# Side-chain substitutions in a minibinder for a ribbon-helix-helix protein

The starting design was an 89-residue helical minibinder, modelled with its first two helices lying against a ribbon-helix-helix domain-containing protein from Alphaproteobacteria. All structures and binding changes described here are computational predictions, not experimental observations.

Target sequence: MNTAKLVLNTPVKRNIYIAGRRTSLQLETYVWDCVDSILDYENLSLSMLCTELKIRSGRLRMAQAIRLFILIYFRTMSKAMNPYQEGADLVRSPPAARFNCLIEALQILSQRAPRA

Starting design: MNALEILAVAHDYIDDFIEDDDDDIELLQVIAEEAYEALKAFTSDKDLIDAFEDVLTKINKAKSADLAKEFAKALQSAIDFLEKEEEES

Predicted structure:
């Protein structure tokens, strides 16, 4: 593992509020960078995102839900930026980037997360 | 965001799964499938995708989470491959 990867994977703890309750969340620096990118692009607070994930994540702990959400969100965004993917009907497919990668990713998480 | 970054997130996830000695086969299958879908969204390298798909097929047929370490090795191999390509650009 090179030194750049080691530095980016340093654990970082943040305190957040979910439904009025203070919760501690520890993720690697790189994962926080991904979260922060999503929050900035979607104009969303961390507490709001975590509240939505809590509702949809089944038996996942919050750190697990965030990592799964990151995977889903960025693949959804990638597909929205490339509307000509295999099997896509351009005329009938709305540009996903205009209508909500966030909502689509949350819906997929709700469908894919293991149930409690 | 690129394929290397996405695979790093998936690798961190599976490392946490292994460290916790997690036996949740349903969760492992979800992690593996979402990592595979994310990989396909960021690379078109057929050999890499096919190798990953082979491991995913084993995990989808598995009855326990004992393939988590094999999956982590596949993620690391993909990361190593992509890092090598980036250096040789």

On binder helix 1, Ile6, Val9, Ala10 and Tyr13 covered a largely nonpolar target surface that included Tyr30, Leu68, Ile70, Leu71 and Phe74. Helix 2 placed Leu27 against target Leu60 and Val30 against target Leu68. Around these contacts, acidic binder residues paired with target Arg59, Arg61, Arg67, Arg75 and Arg112. Each design was made from the current lead, initially this sequence, and compared with it.

## Helix ends and the charged rim

The substitution p.Phe42Leu replaced a helix 2 ring that rested against target Phe74 and Ser78. Predicted affinity fell. Leu42 only grazed target Ser78, and the backbone of binder Ala41 lost its hydrogen bond to that serine, suggesting that leucine lacked the ring's reach.

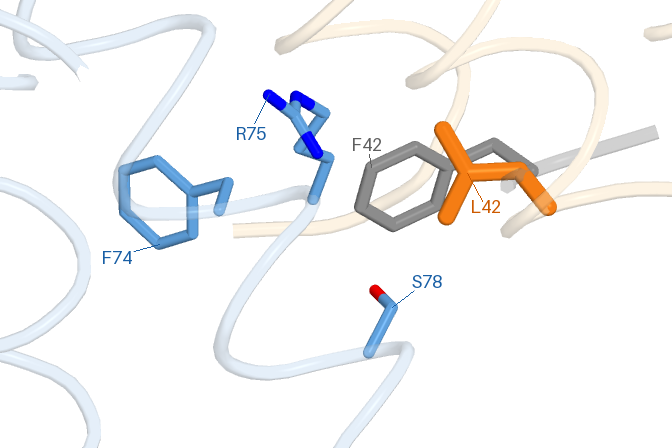
The p.Phe42Leu site, with the old side chain in gray, the new one in orange, and target Phe74, Arg75 and Ser78 in blue. The close-ups each come from a single predicted structure, whose polar contacts are dashed; only those that persist from model to model count as bonds in the text.

In p.Met1Gln/p.Asp24Glu, two loop residues changed: Met1 had touched target Cys34 and Phe74, and Asp24 had formed a salt bridge with target Arg59. The design ranked worse. Both replacements kept those contacts, and Gln1 added a hydrogen bond to target Ser37. However, the longer Glu24 reached target Pro114 while binder Glu26 lost both that proline and target Arg59, so one acid may have displaced the other.

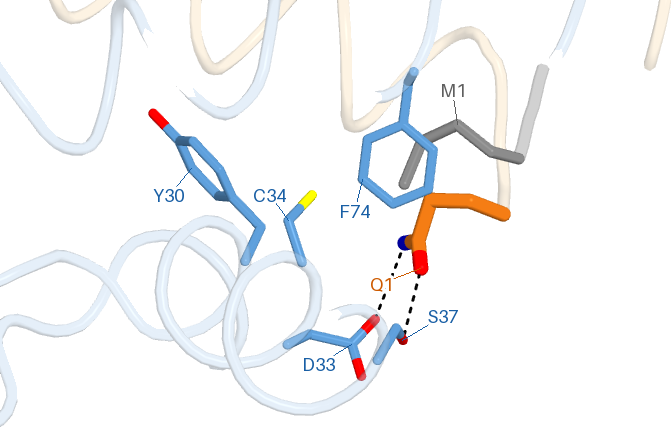
The substitution p.Met1Gln beside target Cys34, Ser37 and Phe74.

The design p.Glu34Asp/p.Glu83Tyr altered a helix 2 glutamate that bridged target Arg75 and Arg112, and a helix 4 glutamate paired with target Lys5. It was expected to be a weaker binder. The pose shifted and those salt bridges disappeared, although Asp34 still touched target Leu71 and Arg75, and Tyr83 touched the lysine. Aspartate was probably too short to span the arginines, but its effect was not isolated.

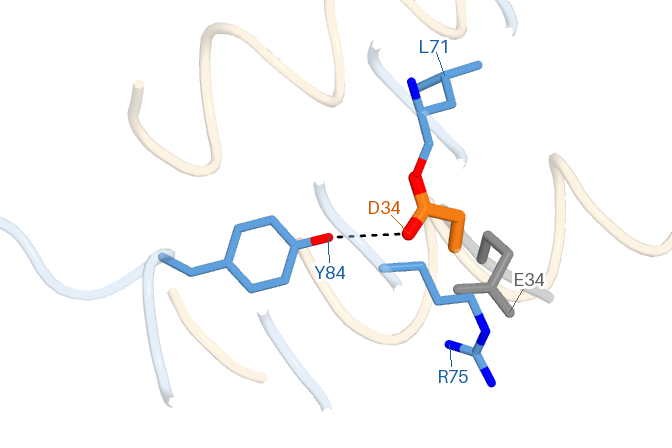
The p.Glu34Asp site with target Leu71, Arg75 and Tyr84, the old binder overlaid on the new pose.

## The contact faces of helices 1 and 2

The pair p.Val9Trp/p.Glu26Met replaced a valine nestled among target Tyr30, Ile70 and Leu71, and a glutamate paired with target Arg59. Predicted affinity fell sharply. Trp9 additionally reached target Val31, Cys34 and Arg67, but the binder shifted, and Met26 retained only target Pro114. The indole may have been too bulky for its site, with the lost salt bridge adding to the cost.

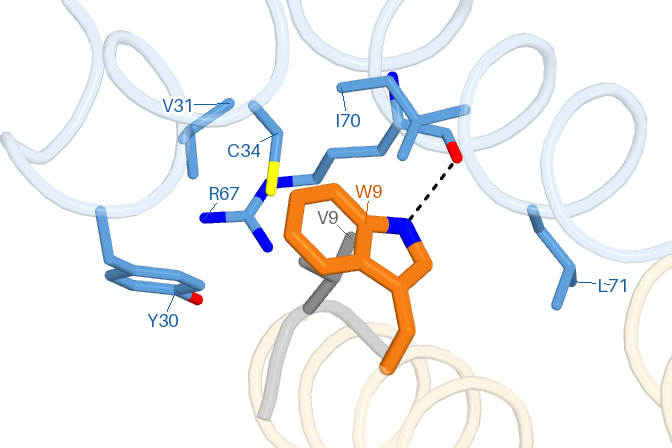
The substitution p.Val9Trp among target Tyr30, Val31, Cys34, Arg67, Ile70 and Leu71.

Two helix 1 charges were removed in p.Asp12Ala/p.Asp20Gln: Asp12 lay near the like-charged target Glu28, and Asp20 paired with target Arg61. The ranking was essentially unchanged, and the starting design remained the current lead. Ala12 still touched target Glu28, while Gln20 barely reached the arginine. Relief of a repulsion may have offset the loss of an attraction.

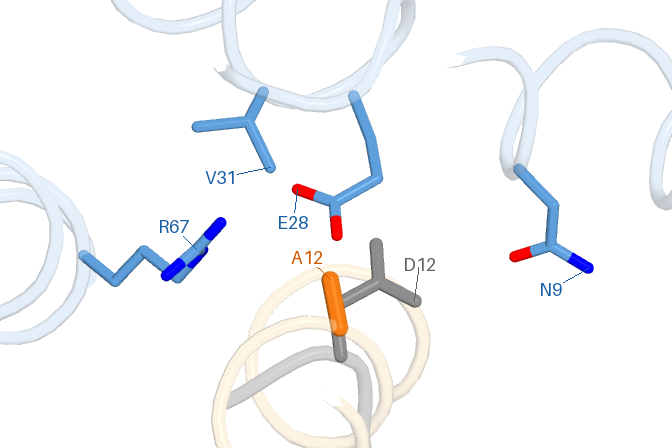
The p.Asp12Ala site with target Asn9, Glu28, Val31 and Arg67.

The design p.Asp20Gln/p.Ala41Leu again removed the acid paired with target Arg61, and enlarged a helix 2 alanine that touched target Arg75 and bonded through its backbone to target Ser78. It was expected to be a stronger binder and became the current lead, carrying both substitutions forward. Leu41 lay against target Ser78 and Lys79, Gln20 had no stable partner, and binder Asp22 gained a hydrogen bond to target Gln64. Leucine's larger nonpolar surface was a plausible cause, although neither substitution was tried alone.

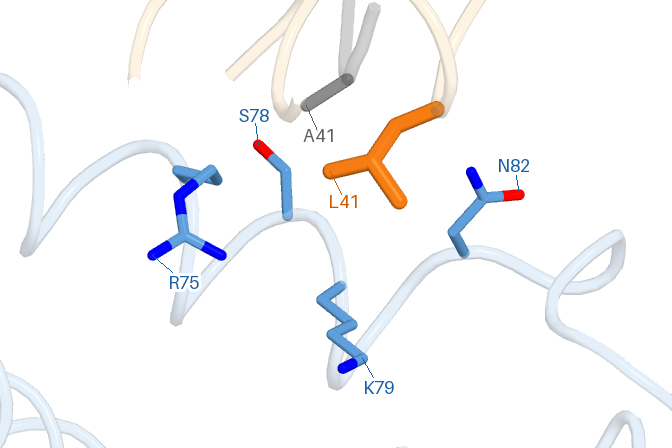
The substitution p.Ala41Leu near target Arg75, Ser78, Lys79 and Asn82.

On helix 1, p.Ile6Val trimmed one carbon from a side chain touching target Phe74. Predicted affinity rose, and this design became the current lead. Val6 kept that contact, while target Tyr30 gained a hydrogen bond with the backbone of binder Val9 and a contact with binder Asp12. The smaller residue probably let the helix settle more closely.

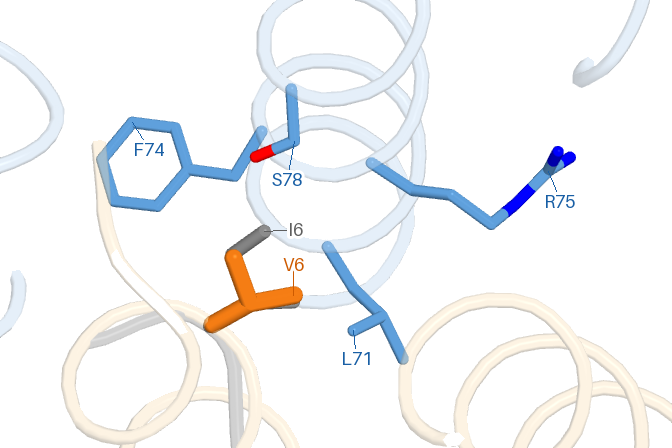
The p.Ile6Val site with target Leu71, Phe74, Arg75 and Ser78.

On helix 2, p.Ala38Thr enlarged a residue lying against target Arg75. By the model, this design was less likely to bind. Thr38 scarcely met the arginine, and the bond between binder Val9 and target Tyr30 was lost. A branched, polar side chain, also less favorable in a helix, may have disturbed the fit.

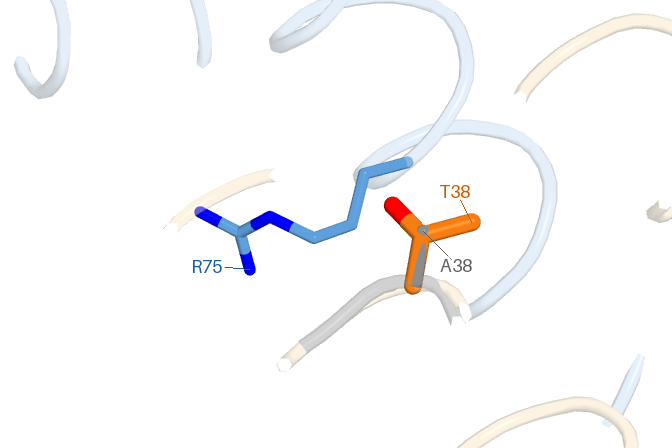
The substitution p.Ala38Thr beside target Arg75.

## Polar and nonpolar positions near target Arg67 and Leu68

In p.Asp12Ala/p.Glu26Asn, two acids were neutralized. In the current lead, Asp12 touched target Glu28 and Tyr30 and formed a salt bridge with target Arg67, while Glu26 engaged target Arg59 and Pro114. The design ranked worse. In a shifted pose, Ala12 touched target Tyr30 and Arg67, and Asn26 hardly reached target Arg59. Lost charge pairing was the likely cost. The earlier Ala12 design may have been tolerated partly because Asp12 had no salt bridge in the starting complex.

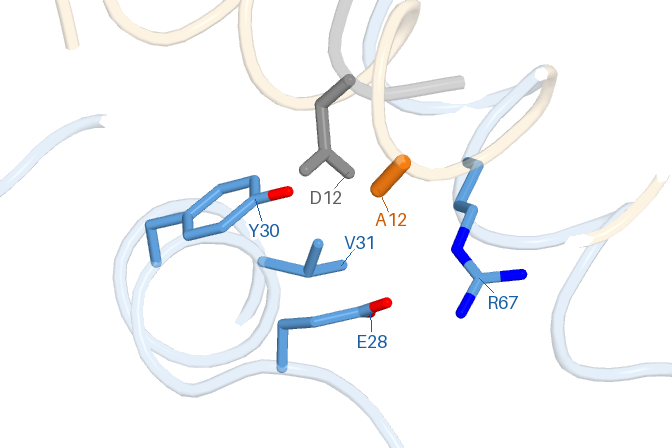
The p.Asp12Ala site with target Glu28, Tyr30, Val31 and Arg67.

The pair p.Asn2Leu/p.Val30Thr changed a loop residue with no lasting contact and a valine set against target Leu68 and Arg112. It was expected to reduce affinity. Leu2 reached target Met81, and Thr30 kept the valine's contacts while bonding to the backbone of target Arg112, but binder Met1 left target Phe74. That loss, or the cost of burying a hydroxyl beside a leucine, may have outweighed the additions.

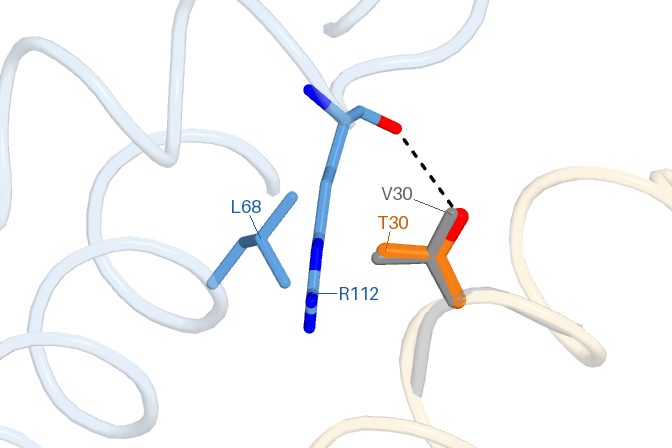
The substitution p.Val30Thr with target Leu68 and Arg112.

The design p.Asp12Ser/p.Tyr13Phe removed the acid paired with target Arg67 and the hydroxyl bonded to the backbone of target Gln64. Predicted affinity fell. The pose shifted, Ser12 hydrogen-bonded to target Glu28 and Arg67, and Phe13 kept the ring contacts with target Gln64, Arg67 and Leu68. The new bonds apparently did not make up for the interactions removed.

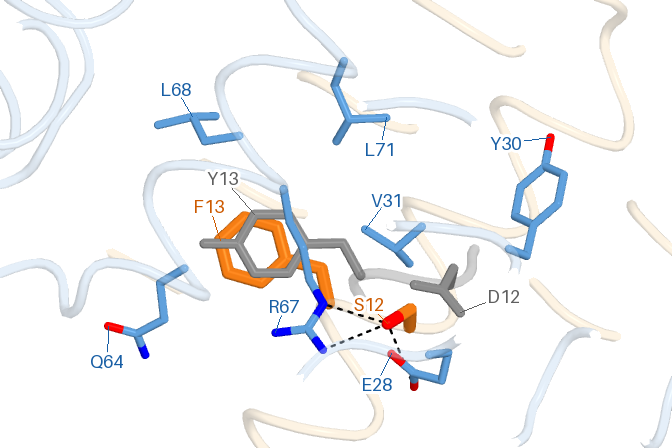
The substitutions p.Asp12Ser/p.Tyr13Phe with target Glu28, Tyr30, Gln64, Arg67 and Leu68.

Made alone, p.Asp12Ser removed the same salt bridge to target Arg67 while leaving binder Tyr13 in place. This design ranked far worse than the current lead. Ser12 again bonded to target Glu28 and Arg67, but binder Val9 lost its bond to target Tyr30 and its contact with target Phe74, and binder Tyr13 lost its bond to target Gln64. The charge of Asp12 therefore seemed to help position helix 1, and p.Tyr13Phe was not needed to explain the preceding decline.

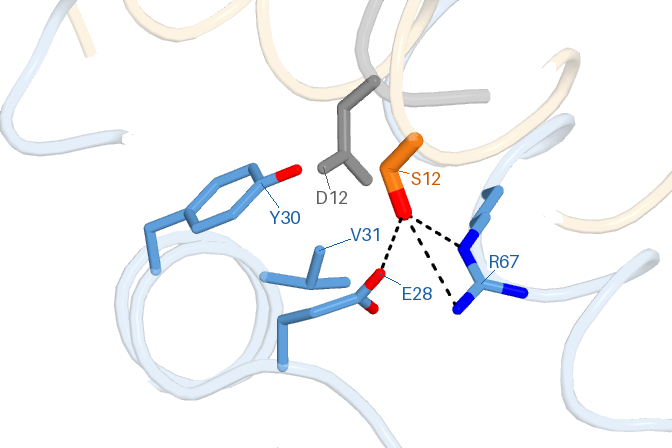
The p.Asp12Ser site with target Glu28, Tyr30, Val31 and Arg67.

## Around target Tyr30, Arg112 and Phe74

In p.Ala8Met/p.Phe17Met, two peripheral helix 1 residues changed: Ala8 just brushed target Tyr30, and Phe17 had no consistent target contact. The design was expected to be a much weaker binder. Met8 reached target Lys5, and Met17 stayed out of contact. These contacts did not explain the drop.

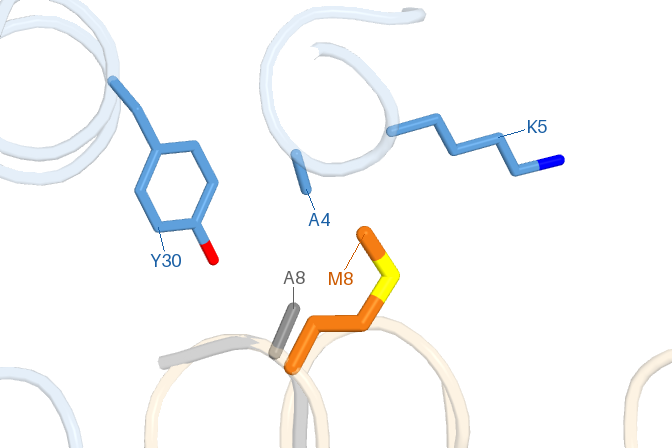
The substitution p.Ala8Met near target Ala4, Lys5 and Tyr30.

The substitution p.Glu5Gln neutralized a residue whose backbone hydrogen-bonded to target Tyr30. Predicted affinity fell steeply. Gln5 only skimmed target Tyr30 and Phe74, binder Val9 lost target Phe74, and binder Asp12 lost target Tyr30. The charge may have helped seat helix 1, although Glu5 had no salt bridge to the target that would account for this.

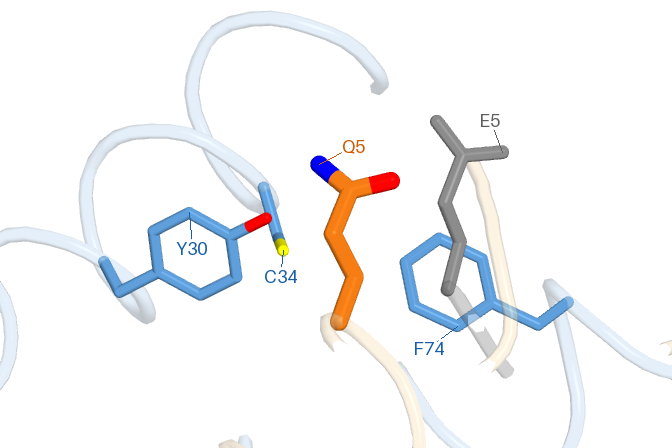
The p.Glu5Gln site with target Tyr30, Cys34 and Phe74.

The pair p.Gln20Met/p.Glu33Tyr replaced a glutamine without a target partner and a glutamate in marginal contact with target Arg112. The model rated this design less likely to bind. Met20 remained unengaged, and Tyr33 lay against the arginine, which lost its salt bridge to binder Glu34. The ring may have competed with a more useful interaction, and helix 1 also lost contacts with target Tyr30.

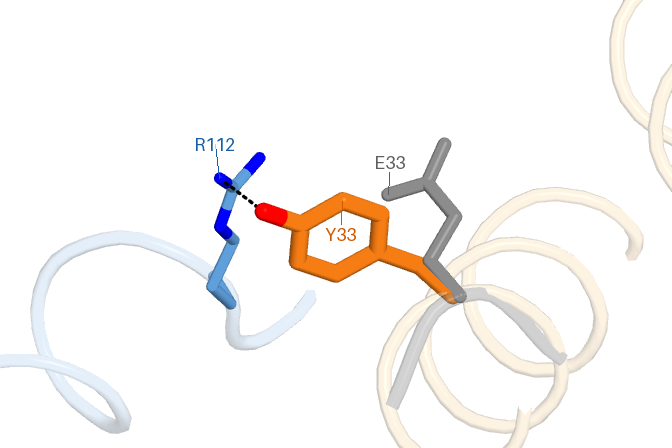
The substitution p.Glu33Tyr beside target Arg112.

In p.Val9Met/p.Leu41Asn, the outgoing valine had contacted target Tyr30, Ile70, Leu71 and Phe74, and the leucine target Ser78 and Lys79. The design ranked worse. Met9 retained only target Ile70 and Phe74, while Asn41 kept target Lys79 and bonded through its backbone to target Asn82. As with tryptophan, a larger residue seemed to fit position 9 poorly, though losing the leucine may also have mattered.

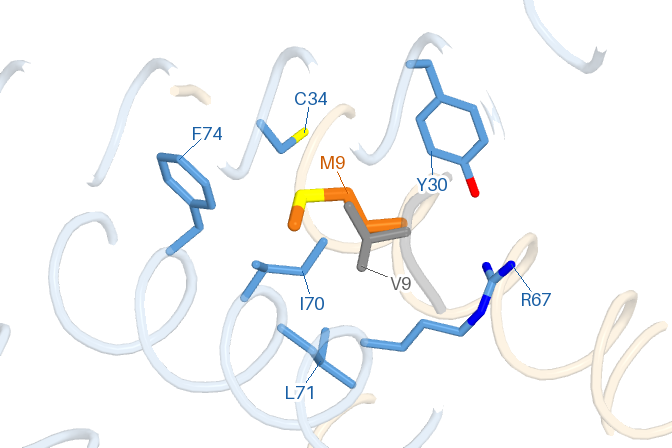
The p.Val9Met site with target Tyr30, Ile70, Leu71 and Phe74.

The design p.Asp24Gln/p.Ala38Trp changed the loop acid paired with target Arg59 and the alanine beside target Arg75. It was expected to reduce affinity greatly. Gln24 exchanged the salt bridge for a hydrogen bond. Trp38 contacted target Phe74 and Arg75 and bonded to the backbone of target Leu71, but binder Val6 and Val9 both lost target Phe74. The indole may have crowded out helix 1, although the lost charge could have contributed.

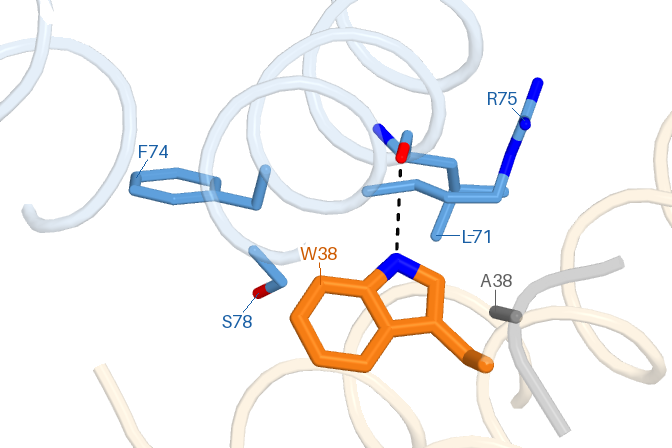
The substitution p.Ala38Trp among target Leu71, Phe74, Arg75 and Ser78.

## The interface as a whole

The best design was p.Ile6Val/p.Asp20Gln/p.Ala41Leu. It ranked far better than the starting design, and its interface was predicted with confidence.

Final design: MNALEVLAVAHDYIDDFIEQDDDDIELLQVIAEEAYEALKLFTSDKDLIDAFEDVLTKINKAKSADLAKEFAKALQSAIDFLEKEEEES

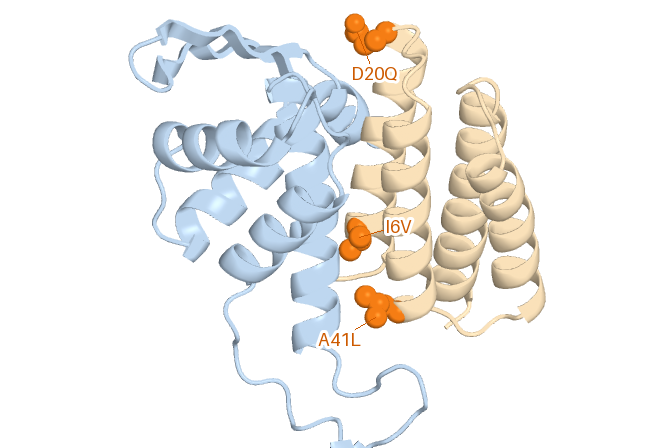
The final complex, with the target in pale blue, the binder in pale orange, and side chains that differ from the start as orange spheres.

The predictions favored compact nonpolar residues at binder positions 6, 9 and 10, covering target Tyr30, Ile70, Leu71 and Phe74, with Tyr13 alongside target Leu68. On helix 2, they favored nonpolar residues at 27 and 30, a small alanine at 38, and the larger Leu41 and Phe42 near target Ser78. The preferred acids were Glu5 near target Tyr30, Asp12 and Asp16 at target Arg67, Asp24 and Glu26 at target Arg59, and Glu34 between target Arg75 and Arg112. Single substitutions supported the choices at positions 5, 6, 12, 38 and 42, while the others rested on paired substitutions or modelled contacts alone.

The predictions disfavored designs that added bulk at binder positions 9 or 38, neutralized Glu5 or the final design's salt-bridging acids, shortened Glu34, or put polar residues at 30 or 41. Extra contacts at a substituted position were a poor guide to predicted affinity, because they often came with the loss of existing ones, especially those holding helix 1 against target Tyr30 and Phe74.